# Problems at the Interface: A Nanobody on an McjB C-Terminal Domain-Containing Protein

## The surface being covered

The surface in question combines a helical face, largely nonpolar but edged with charge, with the loops beside it. It belongs to a microcin J25-processing protein McjB C-terminal domain-containing protein from Actinomycetes. The binder is a nanobody, which reaches its target mainly through three loops: CDR1, CDR2 and CDR3.

Target sequence: MTVPAEVPVRGRELPRAVADYLRIGRAFRAGGLAAALPLLPPVDPRRPRRALRDEATAFCARAAAWQIQGLARTVAGAHLCLHESLGVCAALRGLGFDAEVVIGYPVIEHSDGSEELHAWPALGDLPLVGRGGERPLGYVELLRYPQEG

Starting binder sequence: QVQLQESGGGLVQAGGSLRLSCAASGRTSSIYEIGWFRKAPGKEREFVAAIFLPSGPTYYADSVKGRFAFSRDNAKNTVYLQMNSLKPEDTAVYYCVADGRFYDSGGVPIAIFYWGQGTQVTVSS

Backbone model:
Amino acid sequence: MTVPAEVPVRGRELPRAVADYLRIGRAFRAGGLAAALPLLPPVDPRRPRRALRDEATAFCARAAAWQIQGLARTVAGAHLCLHESLGVCAALRGLGFDAEVVIGYPVIEHSDGSEELHAWPALGDLPLVGRGGERPLGYVELLRYPQEG
Amino acid sequence: QVQLQESGGGLVQAGGSLRLSCAASGRTSSIYEIGWFRKAPGKEREFVAAIFLPSGPTYYADSVKGRFAFSRDNAKNTVYLQMNSLKPEDTAVYYCVADGRFYDSGGVPIAIFYWGQGTQVTVSS
């Protein structure tokens, strides 16, 4: 397994990444998931070593995800998990990472009918946000986006 | 802001063992993940192992699974890489790398990889 120099994200790449985040976020605010999903970019093919779904790539992608999310929050404020997961996923795909948005359903339903899906960006089975790199507890995966690969 | 001090490299015969240490100082609460990478002559830098802090899973490259083991001493802010059953192809300079996450004085989020200076591991046949 190899991690060449182009796998870590460089600071000069961050403005484009944040722009991708904000673009899909605007679509999500305007038209929800249906408007946002067509805007998930294809994985940028110019960095093919970033497209691996292994632990070395996830190591680099997690640092980038945190920084992209933090910069986007500075510019546009914090948003709910689905909005921000779409943003991170779009940004990382534009940087060449094979990231997906995972949507999970809570295993415990509330009697008042309130249930909230949780979303997180992932590289295969490796979550890209959160401190332990672990899948969020209390959720089962329902689906992933995008479906092409 | 974060400084890494590596130690424990050296010369060992094939089949032998070494334990690498990486002591972190400075803003260590900002470190999310520590990894080991290695660079052999004529090869690109290669991922070896990583651990999430303060408690979390460890990950290994396939080439070292079952032979290398990560551990940590949180009181000393130190992580260790126990390398067993060493092979000549493990010969490399080993670098400790920390994923540091900070906010600067203007509140801007910064993610930085901090690299140690490297420690030579040489495995003779």

Numbering runs sequentially along each chain. On the target, F59, A63, W66, Q67, G70 and L71 line the helical face, with E55 and R62 adding charge. Loops around P8 and R131 to R135 flank it. In the starting model, binder E33 forms a salt bridge with target R62, while binder CDR3 covers much of the helical face.

The structures are modelled, and each effect on binding reported here rests on a computed interface score, not on an experiment. Each mutant is compared with the running best, which changes only when a mutant is predicted to beat it.

## CDR3 across the helical face

**Problem.** D99 is an acidic CDR3 residue of the binder. Which better describes the D99A mutant: a stronger binder than the running best, here the starting design, or a weaker one?

Solution. A stronger binder, by prediction, and D99A is carried forward. D99 only grazes target A63, whereas A99 sits against target F59. Elsewhere, binder Y32 loses its contact with target R131. A likely reason for the gain is that a small, uncharged side chain suits the nonpolar F59 better than an acid does.

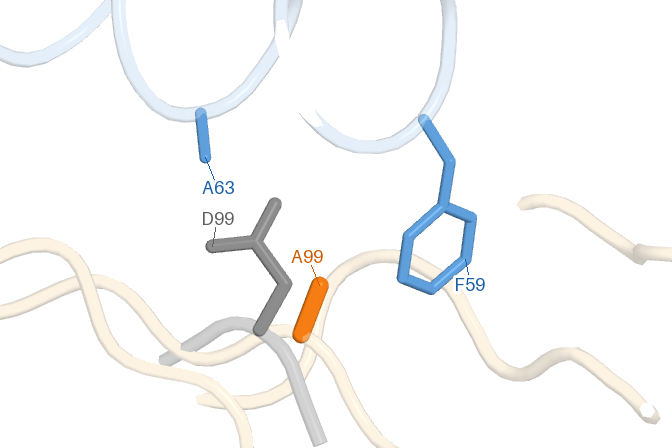
D99A, with the old side chain in gray, the new one in orange and target residues F59 and A63 in blue. Only one of the repeated predictions is pictured each time, with dashes for its possible hydrogen bonds; some don't hold up in repeat predictions, and the text doesn't count them.

**Problem.** I110 lies further along CDR3. True or false: I110Y would cost the binder some of its binding to the target.

Solution. True; a large loss is predicted, and the running best stands. I110 lightly touches target W66 and Q67. With Y110, the model offers no dependable placement of the binder, so no new contacts can be read. The bulkier, polar-tipped tyrosine may simply fit poorly here.

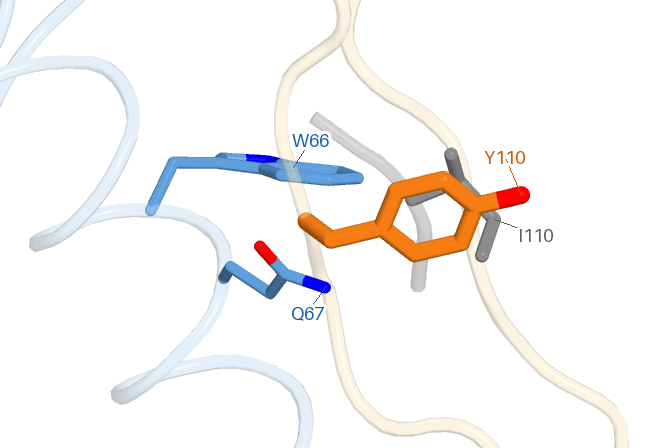
I110Y, laid onto the earlier design's pose, with target residues W66 and Q67.

**Problem.** I112 is near the end of CDR3, beside a target loop. Is the I112Y version a better binder than the running best?

Solution. No, the two are predicted to be on par, so I112 stays. The isoleucine makes only slight contact with target A5, E6 and V7, and Y112 makes no lasting contact at all. With so little touching before the mutation, there was probably little to lose.

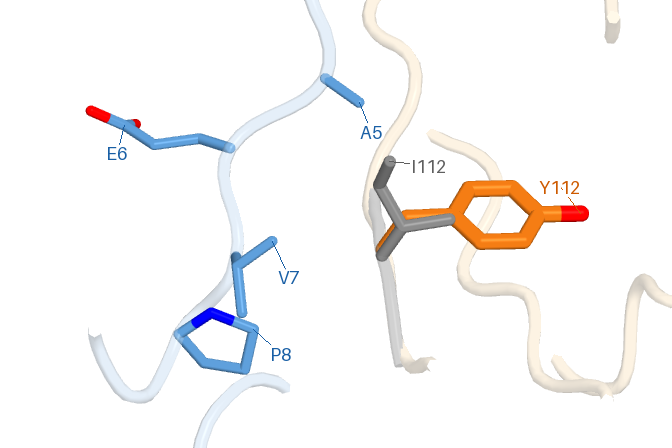
I112Y, with target residues A5, E6, V7 and P8.

**Problem.** Return to I110, now with a side chain of the same size and character. Does I110L compromise recognition of the target?

Solution. No, recognition is predicted to be essentially unaffected, and I110 is kept. L110 has the same light contact with target W66 and Q67 as before. Swapping one nonpolar side chain for another of equal size plausibly changes little.

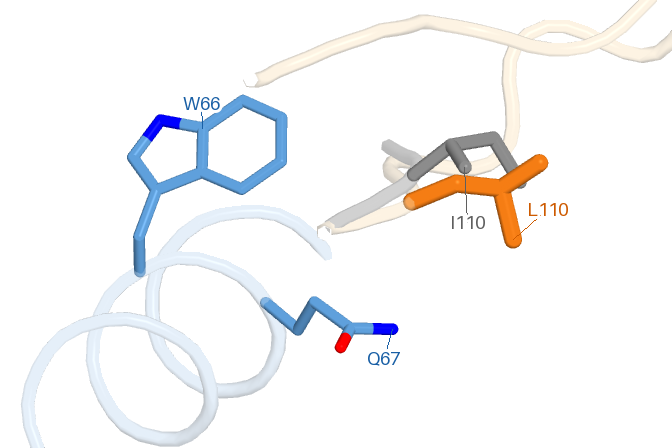
I110L, with target residues W66 and Q67.

**Problem.** A111 is a small CDR3 residue set against target P8, A63 and Q67. Which better describes the A111S mutant: a stronger binder than the running best, or a weaker one?

Solution. A much weaker one, by prediction; A111 remains. The model finds no reliable pose for S111, so the fate of the old contacts is unclear. Serine is only slightly larger than alanine, so its added polarity may be what this largely nonpolar spot tolerates badly.

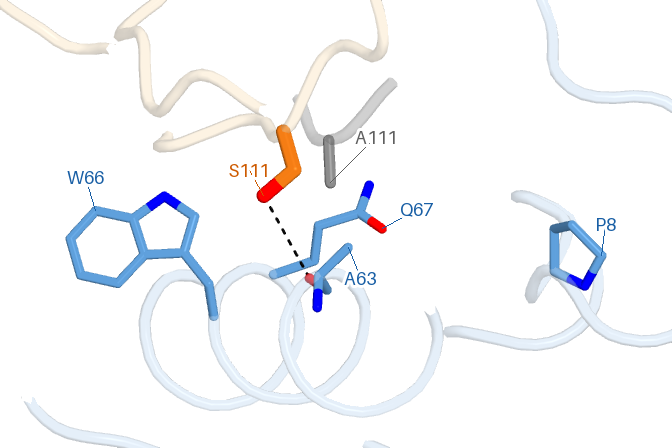
A111S, with target residues P8, A63, W66 and Q67.

**Problem.** The same alanine can be exchanged for an acid. True or false: A111D would cost the binder some of its binding to the target.

Solution. True, and the predicted loss is again large, so the running best is unchanged. A111 rests against target P8, A63 and Q67, but D111 leaves the model without a trustworthy placement. Aspartate brings a full charge as well as extra size, probably a poor match for P8 and A63.

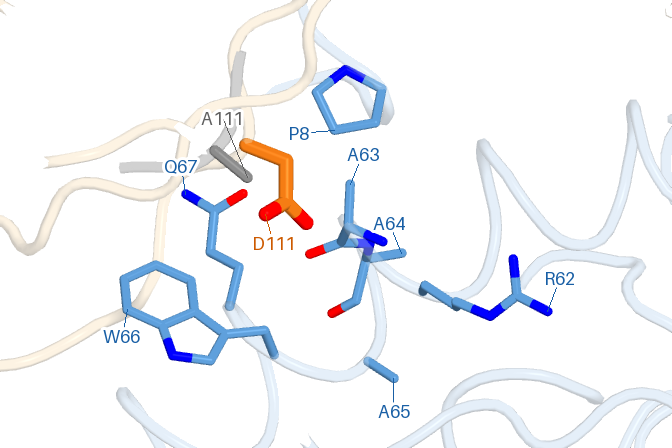
A111D, laid onto the earlier design's pose, with target residues P8, R62, A63, A64, A65, W66 and Q67.

## CDR2 beside the glycine and arginine loop

**Problem.** P57 is a CDR2 residue of the binder, resting on target G132. I would be grateful for help checking this one: is the P57Y version a better binder than the running best?

Solution. Yes, it is predicted to be the better binder, and P57Y joins D99A in the running best. Y57 leaves G132 and lies against target R135. Binder Y59 also gains a hydrogen bond to target R62, while binder F52 loses contact with G132. The larger aromatic side chain probably helps by offering R135 a broader surface.

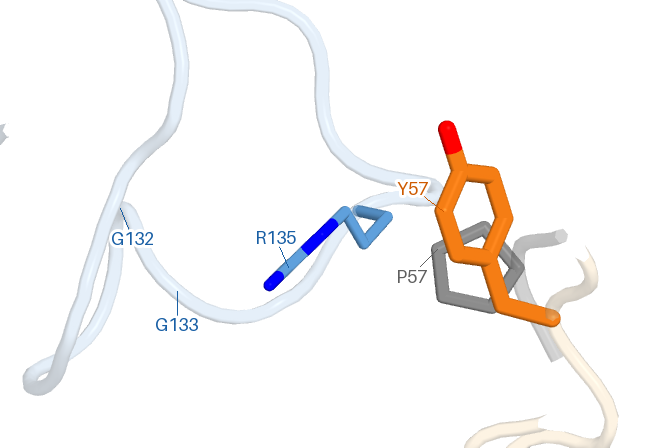
P57Y, with target residues G132, G133 and R135.

## CDR3 where it meets helix and loop

**Problem.** F113, late in CDR3, sits against target E6, P8, F59, C60 and A63, and its backbone hydrogen-bonds with the backbone of E6. Does F113N compromise recognition of the target?

Solution. Yes, recognition is predicted to be plainly weaker, and F113 is retained. N113 keeps only a slight touch on target F59, and the backbone bond to E6 is gone. The likely cost is the loss of a large aromatic side chain from a mostly nonpolar pocket.

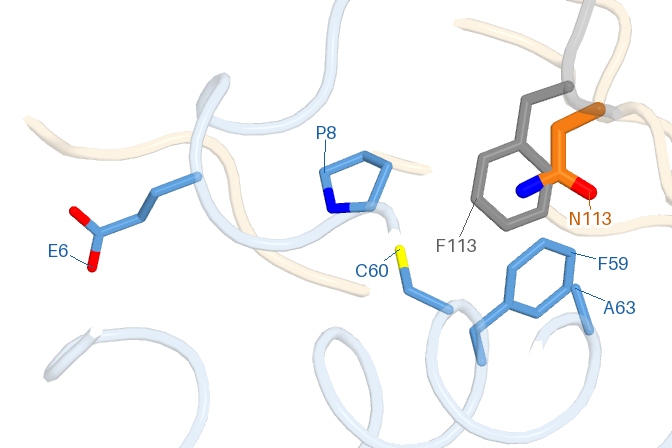
F113N, with target residues E6, P8, F59, C60 and A63.

**Problem.** I110 is now replaced by an acid. Which better describes the I110E mutant: a stronger binder than the running best, or a weaker one?

Solution. A weaker one, by a plain predicted margin, so I110 stays. E110 still lightly touches target W66 and Q67, just as isoleucine does, so the contacts alone do not explain the loss. A negative charge beside the aromatic W66 may be less welcome than a nonpolar side chain.

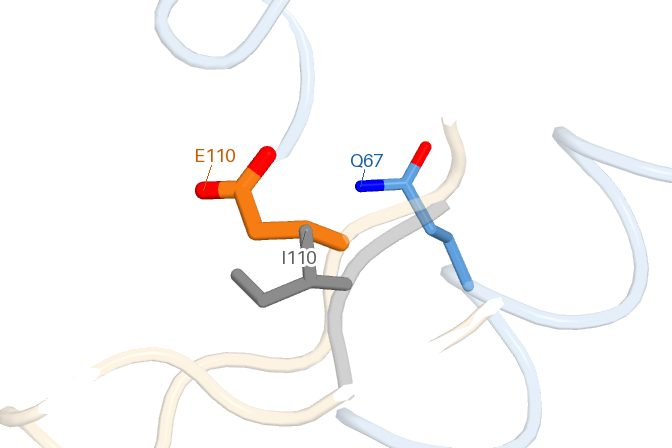
I110E, with target residue Q67.

**Problem.** Y114 closes CDR3 and has no lasting contact with the target. True or false: Y114L would cost the binder some of its binding.

Solution. True; a large loss is predicted, and Y114 is kept. L114 touches nothing on the target either, but the modelled pose shifts. Binder P109 loses its backbone hydrogen bond to target Q67, and binder A111 loses its contact with A63. Y114 may therefore matter indirectly, by supporting its neighbours.

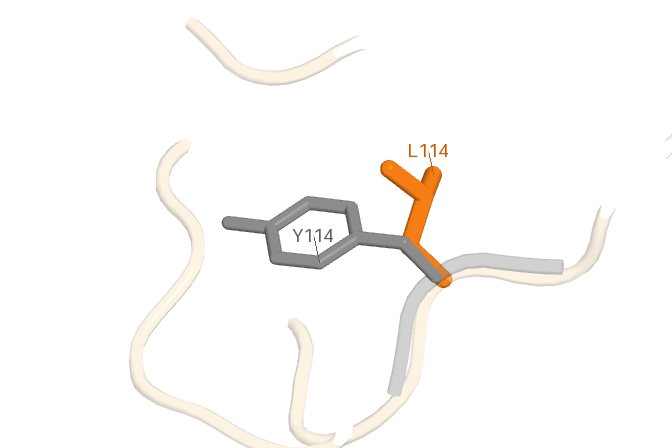
Y114L, with the old binder laid onto the new pose and no target residue close enough to be drawn.

## CDR1 above F59

**Problem.** G35, at the end of CDR1, lightly touches target F59. Is the G35M version a better binder than the running best?

Solution. No, it is predicted to be a far poorer binder, and the glycine remains. M35 yields no dependable pose, so its contacts cannot be judged. Glycine has no side chain beyond a hydrogen, and a long methionine probably lacks room here.

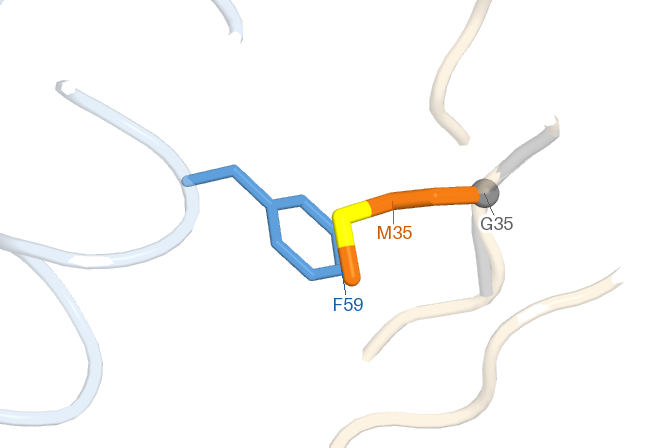
G35M, laid onto the earlier design's pose, with target residue F59.

## CDR3 against the pocket again

**Problem.** F113 gives way to a smaller nonpolar side chain. Does F113V compromise recognition of the target?

Solution. Yes, severely, by prediction; F113 stays. V113 only brushes target A63, and the backbone bond to E6 disappears. Binder P109 also loses its hydrogen bond to Q67 and its contact with L71, and binder A111 leaves A63. Being nonpolar is evidently not enough: as with F113N, the shortfall probably lies in lost aromatic bulk.

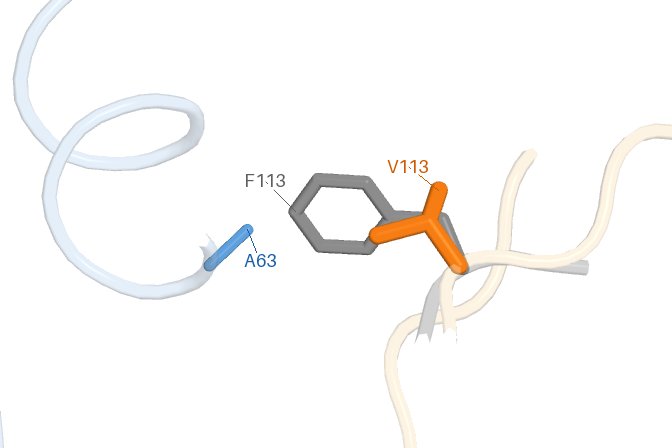
F113V, with the old binder laid onto the new pose and target residue A63.

## CDR2 at its tip and edge

**Problem.** L53 is at the tip of CDR2, with no lasting contact in the running best. Which better describes the L53W mutant: a stronger binder, or a weaker one?

Solution. A stronger binder, by prediction, so L53W joins D99A and P57Y. Yet W53 makes no steady contact with the target either. The contacts do not explain this gain, and it is best left unexplained.

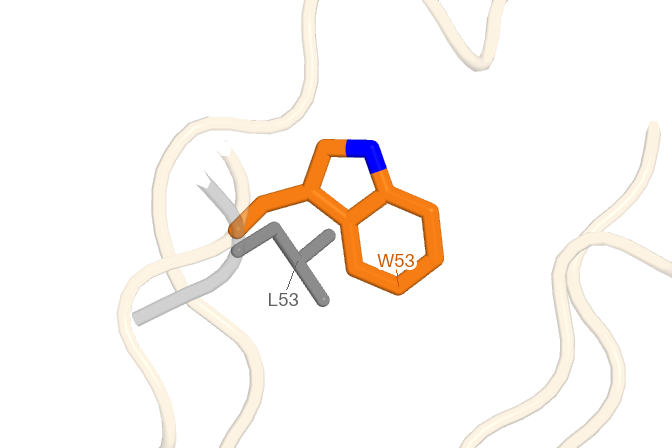
L53W, with no target residue close enough to be drawn.

**Problem.** Y57, introduced earlier, now lies against target E134 and R135. True or false: Y57R would cost the binder some of its binding to the target.

Solution. True, with a large predicted loss, and Y57 stays. No reliable pose emerges for R57. Arginine could attract E134, but it would also bring a like charge towards R135, and that repulsion may contribute to the loss.

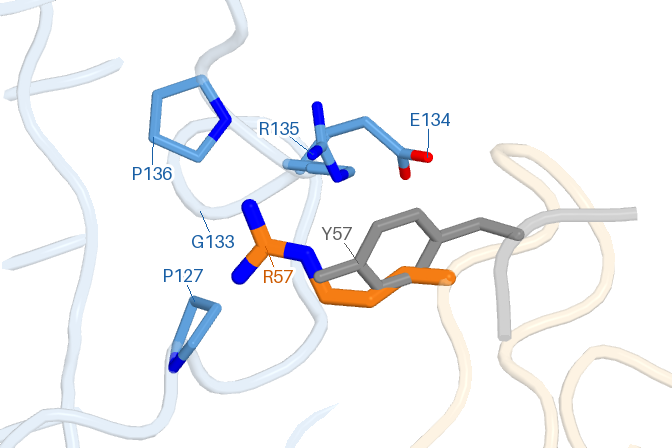
Y57R, with target residues P127, G133, E134, R135 and P136.

## CDR3 over W66

**Problem.** P109 rests against target W66, G70 and L71, and its backbone hydrogen-bonds to Q67. Is the P109S version a better binder than the running best?

Solution. No, it is predicted to be a much poorer one, and P109 is kept. S109 leaves the model without a dependable pose. Serine is smaller and more polar than proline, so it probably covers W66 and L71 less well.

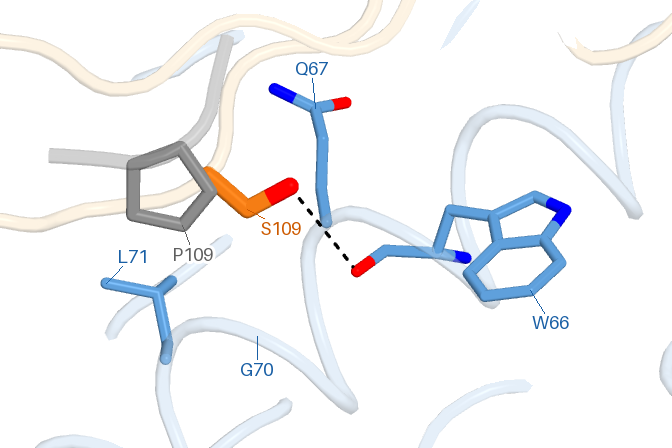
P109S, with target residues W66, Q67, G70 and L71.

## CDR1 behind the contact surface

**Problem.** I34, in CDR1, has no lasting contact with the target. Does I34V compromise recognition?

Solution. No, recognition is predicted to be about the same, and I34 stays. V34 just reaches target F59, without a clear benefit. Both side chains are nonpolar and similar in size, which fits the small effect.

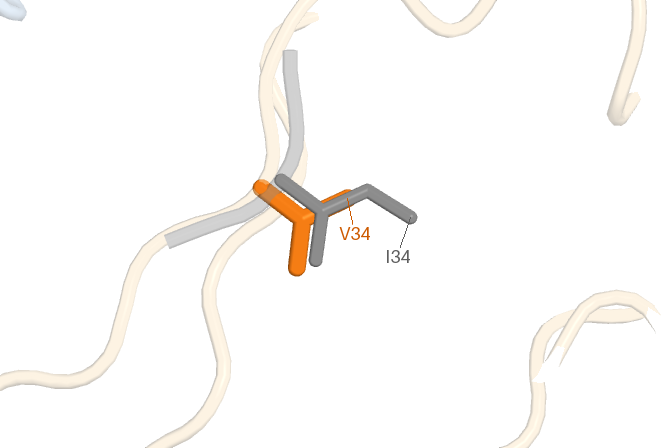
I34V, with no target residue close enough to be drawn.

## The finished binder and its lessons

The overall best carries D99A, P57Y and L53W. It is predicted to bind far better than the starting design, though confidence in its modelled interface is only moderate.

Final binder sequence: QVQLQESGGGLVQAGGSLRLSCAASGRTSSIYEIGWFRKAPGKEREFVAAIFWPSGYTYYADSVKGRFAFSRDNAKNTVYLQMNSLKPEDTAVYYCVAAGRFYDSGGVPIAIFYWGQGTQVTVSS

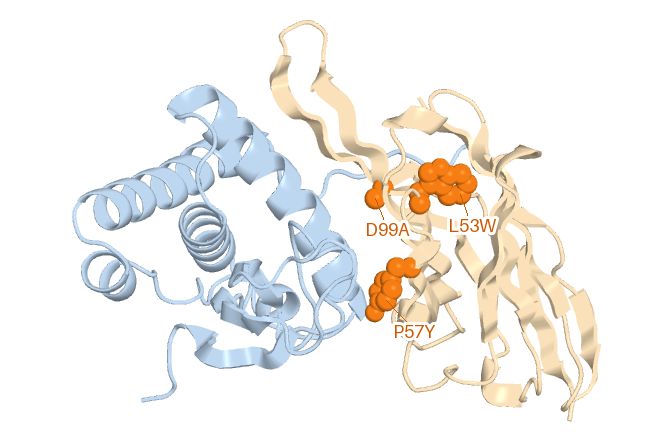
The whole final complex, with the target in pale blue, the binder in pale orange and the side chains that differ from the start as orange spheres.

What does this target want from a binder? The predictions favor a snug, mostly nonpolar CDR3 over the helical face. Position 113 calls for a large aromatic side chain, since both asparagine and valine fall short. Position 109 favors proline over serine, and position 111 favors alanine over serine or aspartate. Position 110 accepts isoleucine or leucine, but not tyrosine or glutamate. At position 99, alanine beside F59 is preferred to aspartate.

On CDR2, position 57 favors tyrosine near E134 and R135 over proline or arginine. Tryptophan at 53 is also favored, for reasons the contacts do not show. Position 35 should stay glycine rather than methionine, and Y114 is worth keeping despite touching nothing. Positions 34 and 112 tolerate the single changes tried. The modelled salt bridge from binder E33 to target R62 is also worth preserving, although no mutant tests it.

Above all, the predictions advise against putting charge or extra polarity into the CDR3 contact with the helical face, and against trimming the aromatic side chain that fills its pocket.